The target is a cold shock domain-containing protein from a Desulfobacteraceae bacterium.

Target sequence: MMKGTVDSYSEQKGFGFIKQDDGEKTFFYRTSINMSGYRTLNIGDRVRFELKASVRGPEAIEVTKI

Starting minibinder sequence: MNKKRKKKLKKKVEKFFRKKFQKFFFKFMEALLELGPDGSPEEEAKIFKKYFKEFIKEIFKFLKKQPKKDRKEMLELFIKLLFQ

Co-folded model of the target and the binder:
């Protein structure tokens, strides 16, 4: 769907930003990370995701490591 | 004020609010990440107050540009959006 690179992430704060391949930033919550086991990502990880419109701006959901 | 005018004002307020609130939210969240994991609740509150104050200033600047007859209705709409 959409692809990007994890730009920033705090496991403690439970959110981060993805830099989309088109240069736009999108935030995501830790709970939106799609993986089995412990949900975490590293800066620089490549991900695919869906965009969800929200009052807070574009939100990435179903965030999956590629 | 008639129903059509109120609806027009509501759309204008909602569009402006969404744009500026998104800007505030992203700036605040980015600043929280830059503060790092060791930031205190007091430091986080200062960051929130800084960017929320900027957001509120944008609202009042926008209202000053509107016809005086519309400002009260538009302010009431902003208040509803802030506290919903």
């Amino acid at each position: 769907m959409m692809k990007g690179t994890v730009d920033s992430y705090s496991e403690q704060k439970g959110f981060g930003f993805i830099k989309q391949d088109d240069g736009e930033k999108t935030f995501f919550y830790r709970t939106s990370i799609n993986m089995s086991g412990y949900r975490t990502l590293n800066i620089g990880d490549r991900v695919r995701f869906e965009l969800k419109a929200s009052v807070r701006g574009p939100e990435a959901i179903e965030v999956t490591k590629i | 004020m008639n129903k059509k005018r109120k609806k027009k004002l509501k759309k204008k307020v909602e569009k402006f609010f969404r744009k500026k609130f998104q800007k505030f939210f992203f700036k605040f969240m980015e600043a929280l990440l830059e503060l790092g994991p060791d930031g205190s609740p007091e430091e986080e509150a200062k960051i929130f107050k800084k960017y929320f104050k900027e957001f509120i200033k944008e609202i009042f600047k926008f209202l000053k540009k509107q016809p005086k007859k519309d400002r009260k209705e538009m302010l009431e709409l902003f208040i509803k959006l802030l506290f919903q």

Every structure and outcome here is a computational prediction, and none has been tested by experiment.

Here's the takeaway for the binder swaps Arg18→Ser and Pro37→Asp: predicted binding improves. In the binder's first helix, Arg18 only grazes target Val55, and Ser18 makes no lasting contact. In the following loop, Pro37 brushes target Gln12, whereas Asp37 rests against it, forms a backbone hydrogen bond with it and also hydrogen-bonds to target Ser10. These polar links probably explain the gain, though the swaps are not tested separately. The variant becomes the incumbent, the design on which further swaps are made.

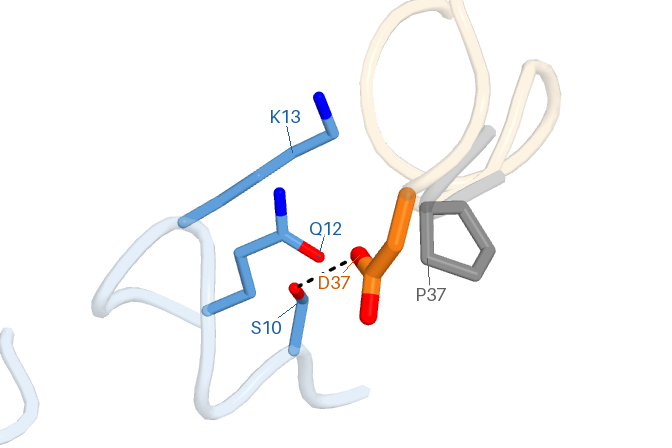
Pro37→Asp beside target Ser10, Gln12 and Lys13, with the old side chain gray, the new one orange and target residues blue. These views use one predicted model apiece and draw its polar contacts as dashes; the text goes by what most predictions agree on, which may be fewer bonds.

So here's the deal with the Glu30→Asp, Leu32→Tyr and Leu33→Phe variant: it is predicted to bind worse. Asp30 keeps the salt bridge to target Lys25 but no longer lies against target Phe17. The new rings reach target Lys13 and Tyr9, yet binder Phe26, Met29 and Glu44 lose contact with target Phe27, Phe17 and Lys13, respectively. Local gains seem to cost fit elsewhere, and the incumbent stays.

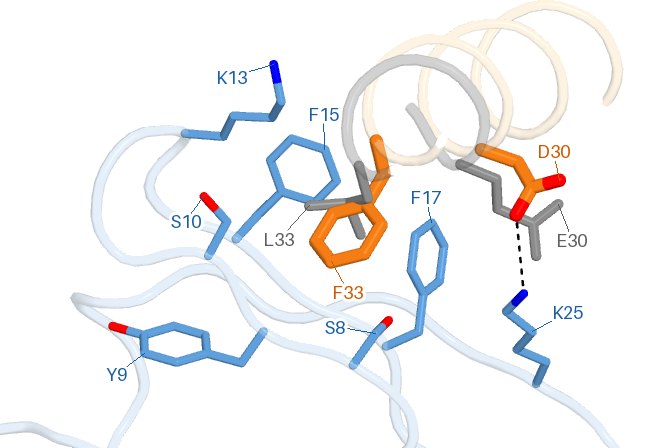
Leu33→Phe and Glu30→Asp near target Tyr9, Phe15, Phe17 and Lys25.

Introducing Phe25→Trp, Met29→Trp and Asp37→Phe into the binder sharply lowers its predicted affinity. In the incumbent, Phe25 lies against target Phe27 and Arg56, and Met29 against target Phe15, Phe17 and Phe27, an aromatic patch on the target's strands. The variant cannot be placed reliably on the target. Two tryptophans may crowd the patch, and a phenylalanine side chain cannot replace Asp37's hydrogen bond.

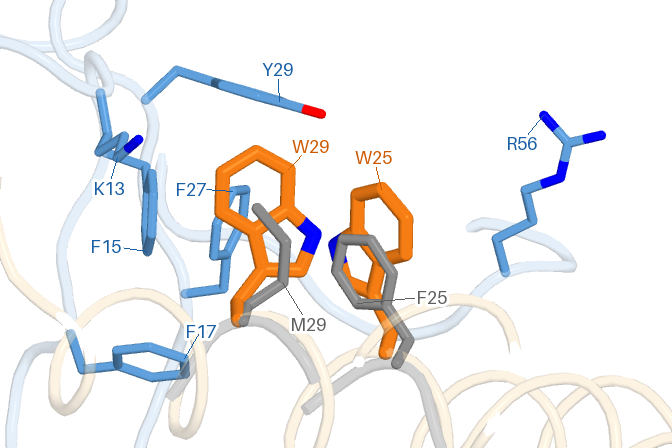
Met29→Trp and Phe25→Trp near target Phe15, Phe17, Phe27 and Arg56.

The pair Phe26→Thr and Leu32→Ala is expected to weaken binding. Binder Phe26 spans target Phe17, Phe27, Gly57 and Pro58, while threonine reaches only Phe17. Ala32 gives up leucine's contact with target Phe15. The binder shifts, drawing its Gln22 and Phe25 off target Arg56 and bringing its third helix against that target loop. The new contacts apparently fail to repay the lost hydrophobic packing.

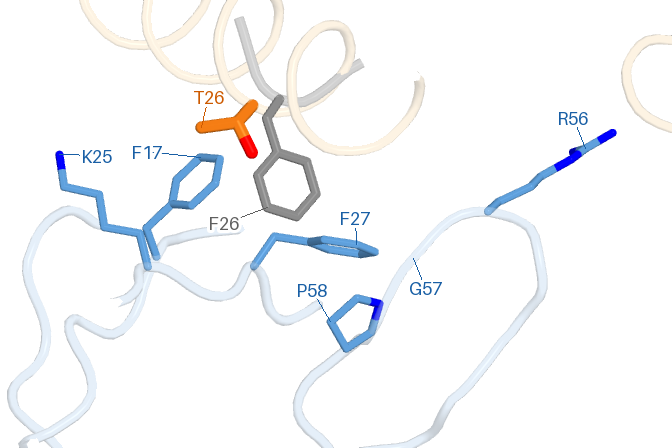
Phe26→Thr near target Phe17, Phe27, Gly57 and Pro58.

When Phe21→Tyr, Phe25→Glu and Glu30→Arg are introduced into the incumbent, predicted binding declines steeply. No dependable complex emerges, so only the old contacts offer clues. Arg30 would put a positive charge where glutamate pairs with target Lys25, and Glu25 removes a ring from target Phe27 and Arg56. Tyr21 adds just a hydroxyl to another ring beside Arg56.

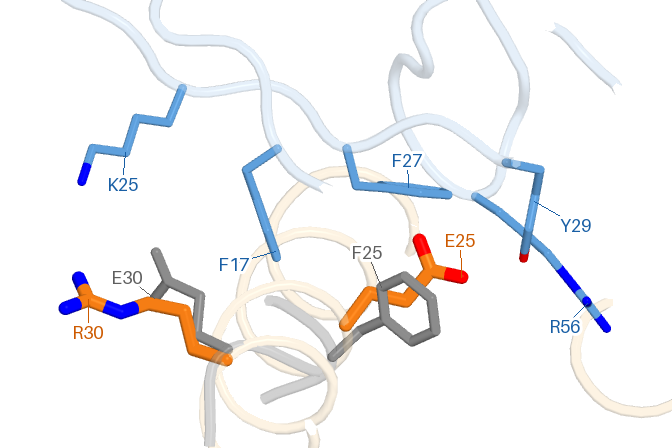
Glu30→Arg and Phe25→Glu near target Phe17, Lys25, Phe27 and Arg56.

Here's the takeaway for Phe26→Leu, Leu32→Glu and Leu33→Phe: modelled binding deteriorates badly. All three original side chains touch the target's aromatic patch, and the variant has no trustworthy placement. Shrinking residue 26 and putting a charge beside target Phe15 are both plausible causes, but their effects cannot be separated.

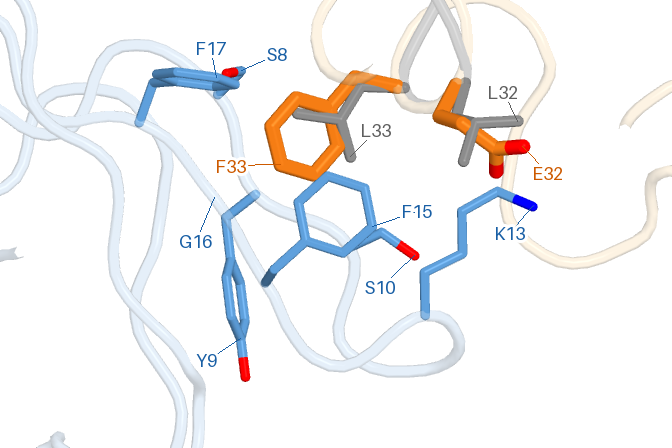
Leu33→Phe and Leu32→Glu, laid onto the incumbent's pose, near target Lys13, Phe15 and Phe17.

The deal with Phe25→Glu alone is that the variant is predicted to bind far worse. This one swap is enough to leave the binder's position uncertain. With the neighbors it has in this incumbent, the ring's packing against target Phe27 and Arg56 seems to supply something that a flexible, charged side chain cannot.

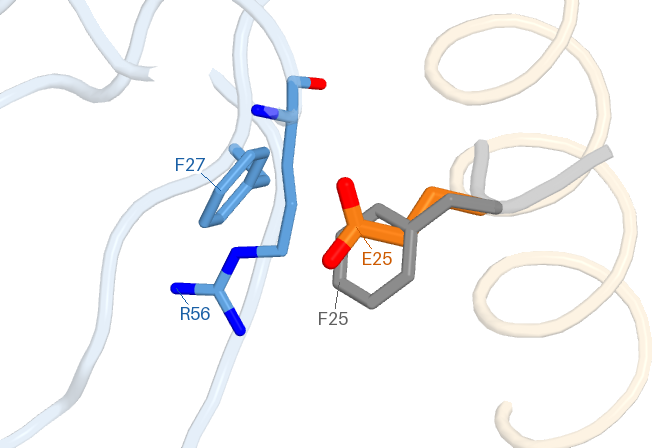
Phe25→Glu beside target Phe27 and Arg56.

Introducing Leu33→Phe by itself lowers the binder's computed affinity. The ring retains leucine's contacts with target Ser8, Ser10, Phe15 and Phe17 and adds Tyr9, while binder Phe26 picks up target Lys25. However, binder Met29 again loses target Phe17, suggesting that phenylalanine here disturbs its neighbor's fit. Touching more residues need not mean fitting better.

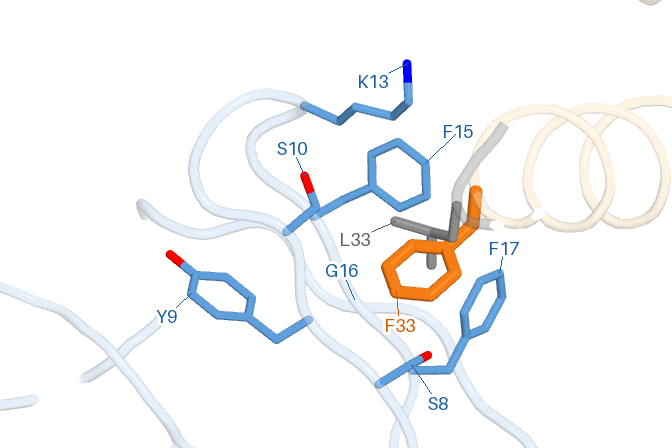
Leu33→Phe near target Ser8, Tyr9, Ser10, Phe15 and Phe17.

Asp37→His is expected to weaken binding. Histidine still leans on target Gln12, but the hydrogen bonds to that residue and to target Ser10 disappear. The binder's loop appears to benefit from a compact, well-placed hydrogen-bond acceptor, and Asp37 stays.

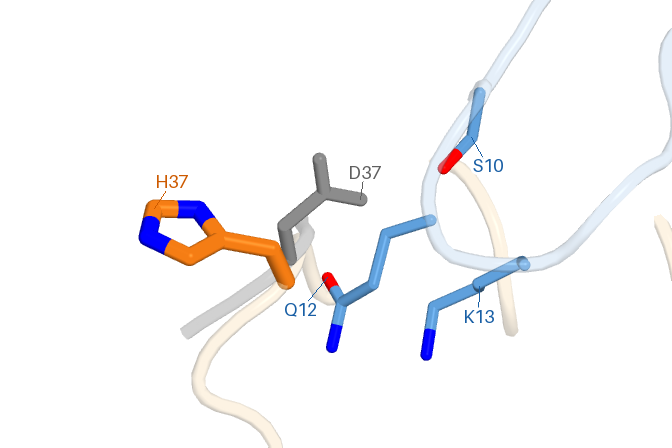
Asp37→His beside target Ser10, Gln12 and Lys13.

When Gln22→His enters the incumbent, predicted binding holds steady. Both side chains lie against target Arg56 and Gly57. Histidine also reaches target Pro58 and hydrogen-bonds to the backbone of Arg56. The contacts do not explain why this brings no benefit, and the swap is not kept.

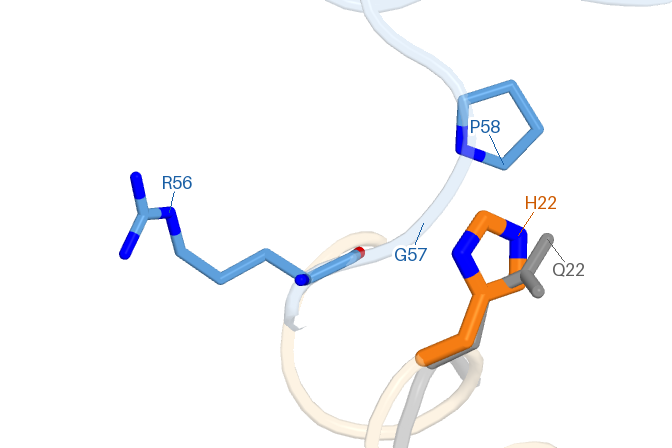
Gln22→His beside target Arg56, Gly57 and Pro58.

Here's the takeaway for Glu30→Trp: computed binding improves. Tryptophan gives up the salt bridge to target Lys25 and instead rests against both that lysine and target Phe17, while binder Leu33 gains target Gly16. Lysine has a long hydrocarbon stem, and covering it with a broad ring may make up for the lost charge pair. Trp30 joins the incumbent.

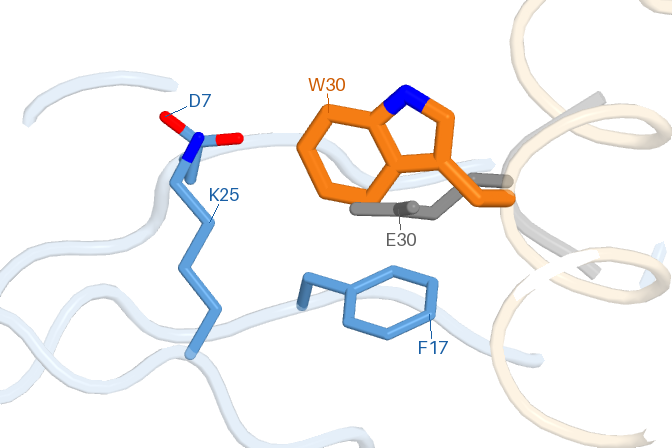
Glu30→Trp near target Asp7, Phe17 and Lys25.

So here's the deal with the Leu33→Ser variant: it is predicted to bind better. Leucine touches target Phe15, Gly16 and Phe17, and serine keeps only the last. Elsewhere, binder Asp37 gains a salt bridge to target Lys13, and binder Gln22 a hydrogen bond to the backbone of target Ser54. The swap may let the binder settle so that these links form. Ser33 is carried forward.

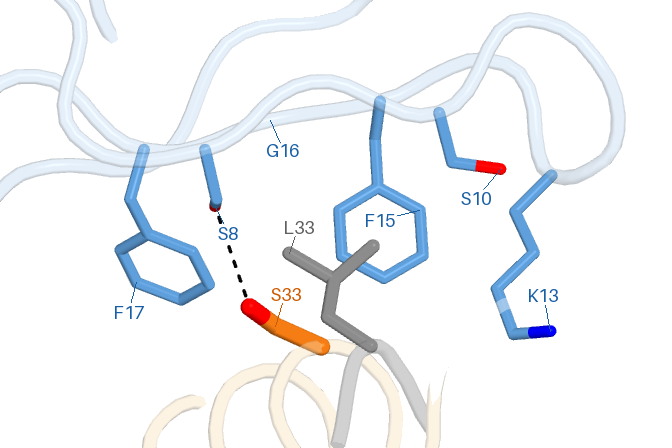
Leu33→Ser near target Lys13, Phe15, Gly16 and Phe17.

Introducing Gln22→His, Phe25→Glu and Met29→Leu together raises the binder's predicted affinity. Residue 22 moves from target Ser54, Arg56 and Gly57 to target Phe27 and Pro58, hydrogen-bonding to the proline's backbone. Glu25 keeps contact with target Phe27 and hydrogen-bonds to target Tyr29, despite the like charge of target Glu59 nearby. Leu29 spans the target's three patch phenylalanines and Tyr29. Binder Ser18 now bonds to the backbone of target Gly57 and binder Leu81 meets target Val55, although Asp37's salt bridge and Ser33's contact with target Phe17 go.

All three swaps are kept. In an earlier incumbent, Glu25 alone is very damaging and His22 alone is neutral, so their value seems to depend on their surroundings, perhaps including Leu29's broad packing.

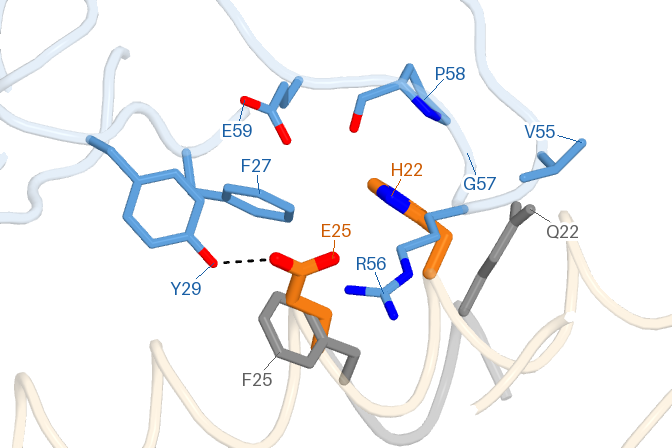
Gln22→His and Phe25→Glu near target Phe27, Tyr29, Pro58 and Glu59.

The binder swaps Phe17→Leu, Leu29→Arg and Asp37→Asn are expected to weaken binding greatly. The variant finds no convincing position on the target. Arg29 is the likeliest cause, since it would bury a charge among the target's aromatic rings. Binder Phe17 only skims target Val55 and Arg56, and Asn37 can in principle still hydrogen-bond, but neither swap can be ruled out.

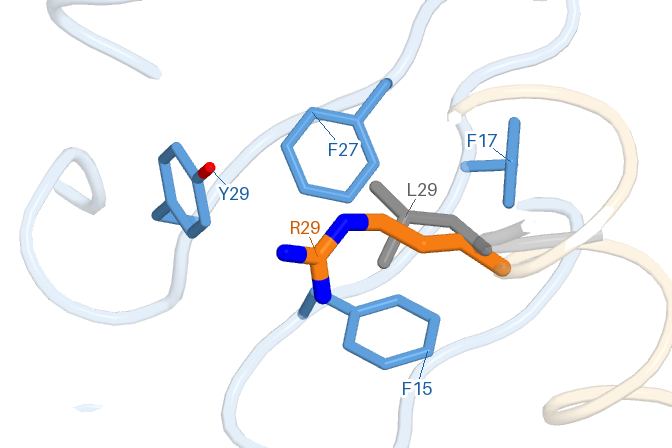
Leu29→Arg among target Phe15, Phe17, Phe27 and Tyr29.

When Lys23→Leu is introduced into the incumbent, modelled binding stays about the same. Although this position lies on the helix that meets the target, neither side chain makes a lasting contact, which probably explains the indifference. The incumbent keeps Lys23.

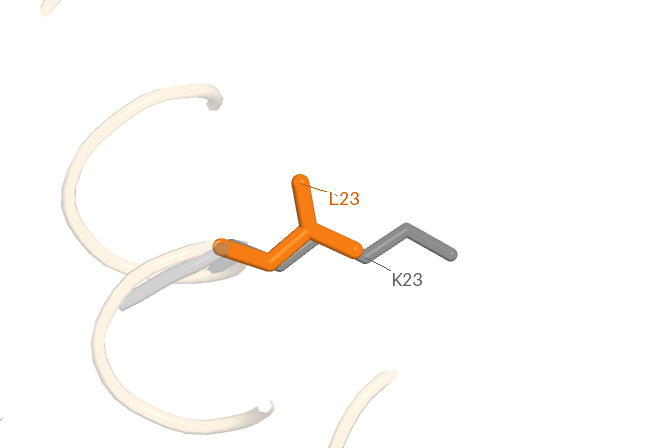
Lys23→Leu, with no target residue close enough to be drawn.

Here's the takeaway for Phe21→Tyr, Trp30→Glu and Ser33→Tyr: predicted binding improves. Tyr21 stays against target Arg56, and Glu30 restores the salt bridge to target Lys25. Ser33 by now touches only target Phe15, whereas Tyr33 also covers target Ser8, Tyr9 and Ser10, and binder Leu32 gains target Lys13. A ring with a polar tip may suit this hydroxyl-rich strand, though no swap can take sole credit. All three enter the incumbent.

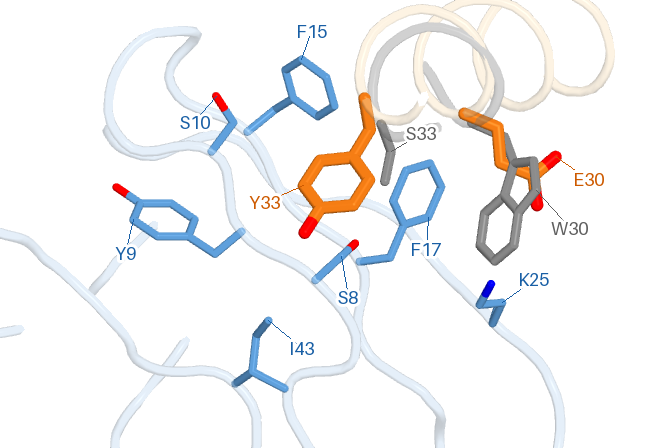
Ser33→Tyr and Trp30→Glu near target Ser8, Tyr9, Ser10, Phe15, Phe17 and Lys25.

The deal with the Phe26→Asn variant is that it is predicted to bind far worse. Phenylalanine sits against target Phe17, Lys25 and Phe27, while the small, polar asparagine scarcely reaches the two rings. Binder Leu29 also loses target Tyr29, and binder Asp37 its hydrogen bond to target Ser10. This suggests that Phe26 helps seat the whole helix.

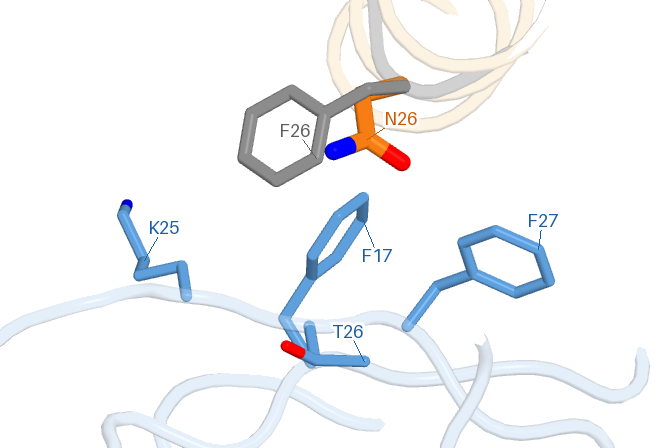
Phe26→Asn near target Phe17, Lys25, Thr26 and Phe27.

Introducing Glu30→Ile and Tyr33→His lowers the binder's computed affinity drastically. No reliable complex is available to inspect. Isoleucine cannot form the salt bridge to target Lys25 and lacks tryptophan's broad face, while histidine may cover the target's Ser8 to Ser10 stretch less well than tyrosine. Either or both could be responsible, and neither is kept.

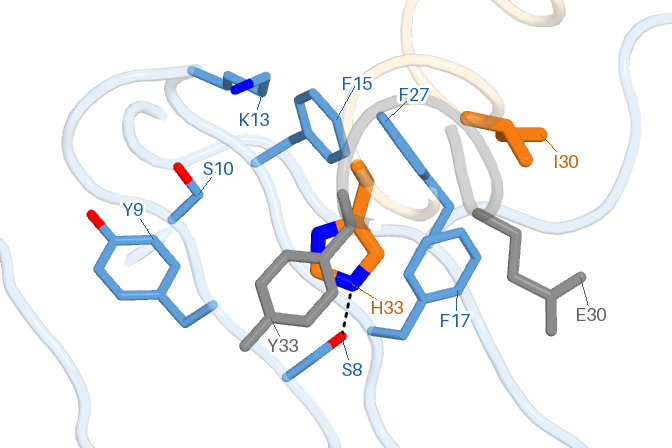
Tyr33→His and Glu30→Ile near target Ser8, Tyr9, Ser10, Phe15 and Phe17.

The best design overall carries Arg18→Ser, Phe21→Tyr, Gln22→His, Phe25→Glu, Met29→Leu, Leu33→Tyr and Pro37→Asp. It is predicted to bind far better than the starting design, with a confidently modelled interface.

Final sequence: MNKKRKKKLKKKVEKFFSKKYHKFEFKFLEALYELGDDGSPEEEAKIFKKYFKEFIKEIFKFLKKQPKKDRKEMLELFIKLLFQ

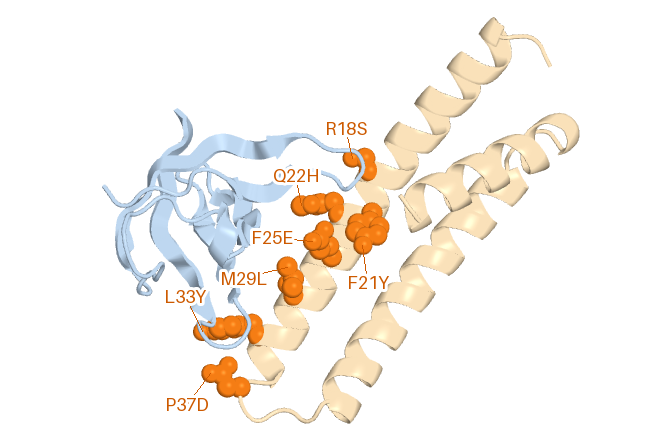
The whole final complex, with the target pale blue, the binder pale orange and side chains that differ from the start shown as orange spheres.

The predictions favor a binder helix that lays hydrophobic side chains across target Phe15, Phe17 and Phe27, with phenylalanine at binder position 26 and leucines at 29 and 32. Around that center they favor polar partners: binder Asp37 for target Ser10 and Gln12, and binder Ser18 and His22 for the backbone of target Gly57 and Pro58, with a ring at 21 beside target Arg56. Binder position 30 can meet target Lys25 with either glutamate or tryptophan.

Other binder positions depend on context. Position 25 favors phenylalanine in the early setting and accepts glutamate in the design carrying His22 and Leu29. Position 33 does well with serine or, alongside other swaps, tyrosine, but loses ground when phenylalanine replaces leucine. The predictions argue against a small or polar residue at 26 and against losing the hydrogen bonds at 37. Less certainly, because these swaps come in groups, they also disfavor tryptophan at 25 or 29, arginine at 29 or 30, and glutamate at 32.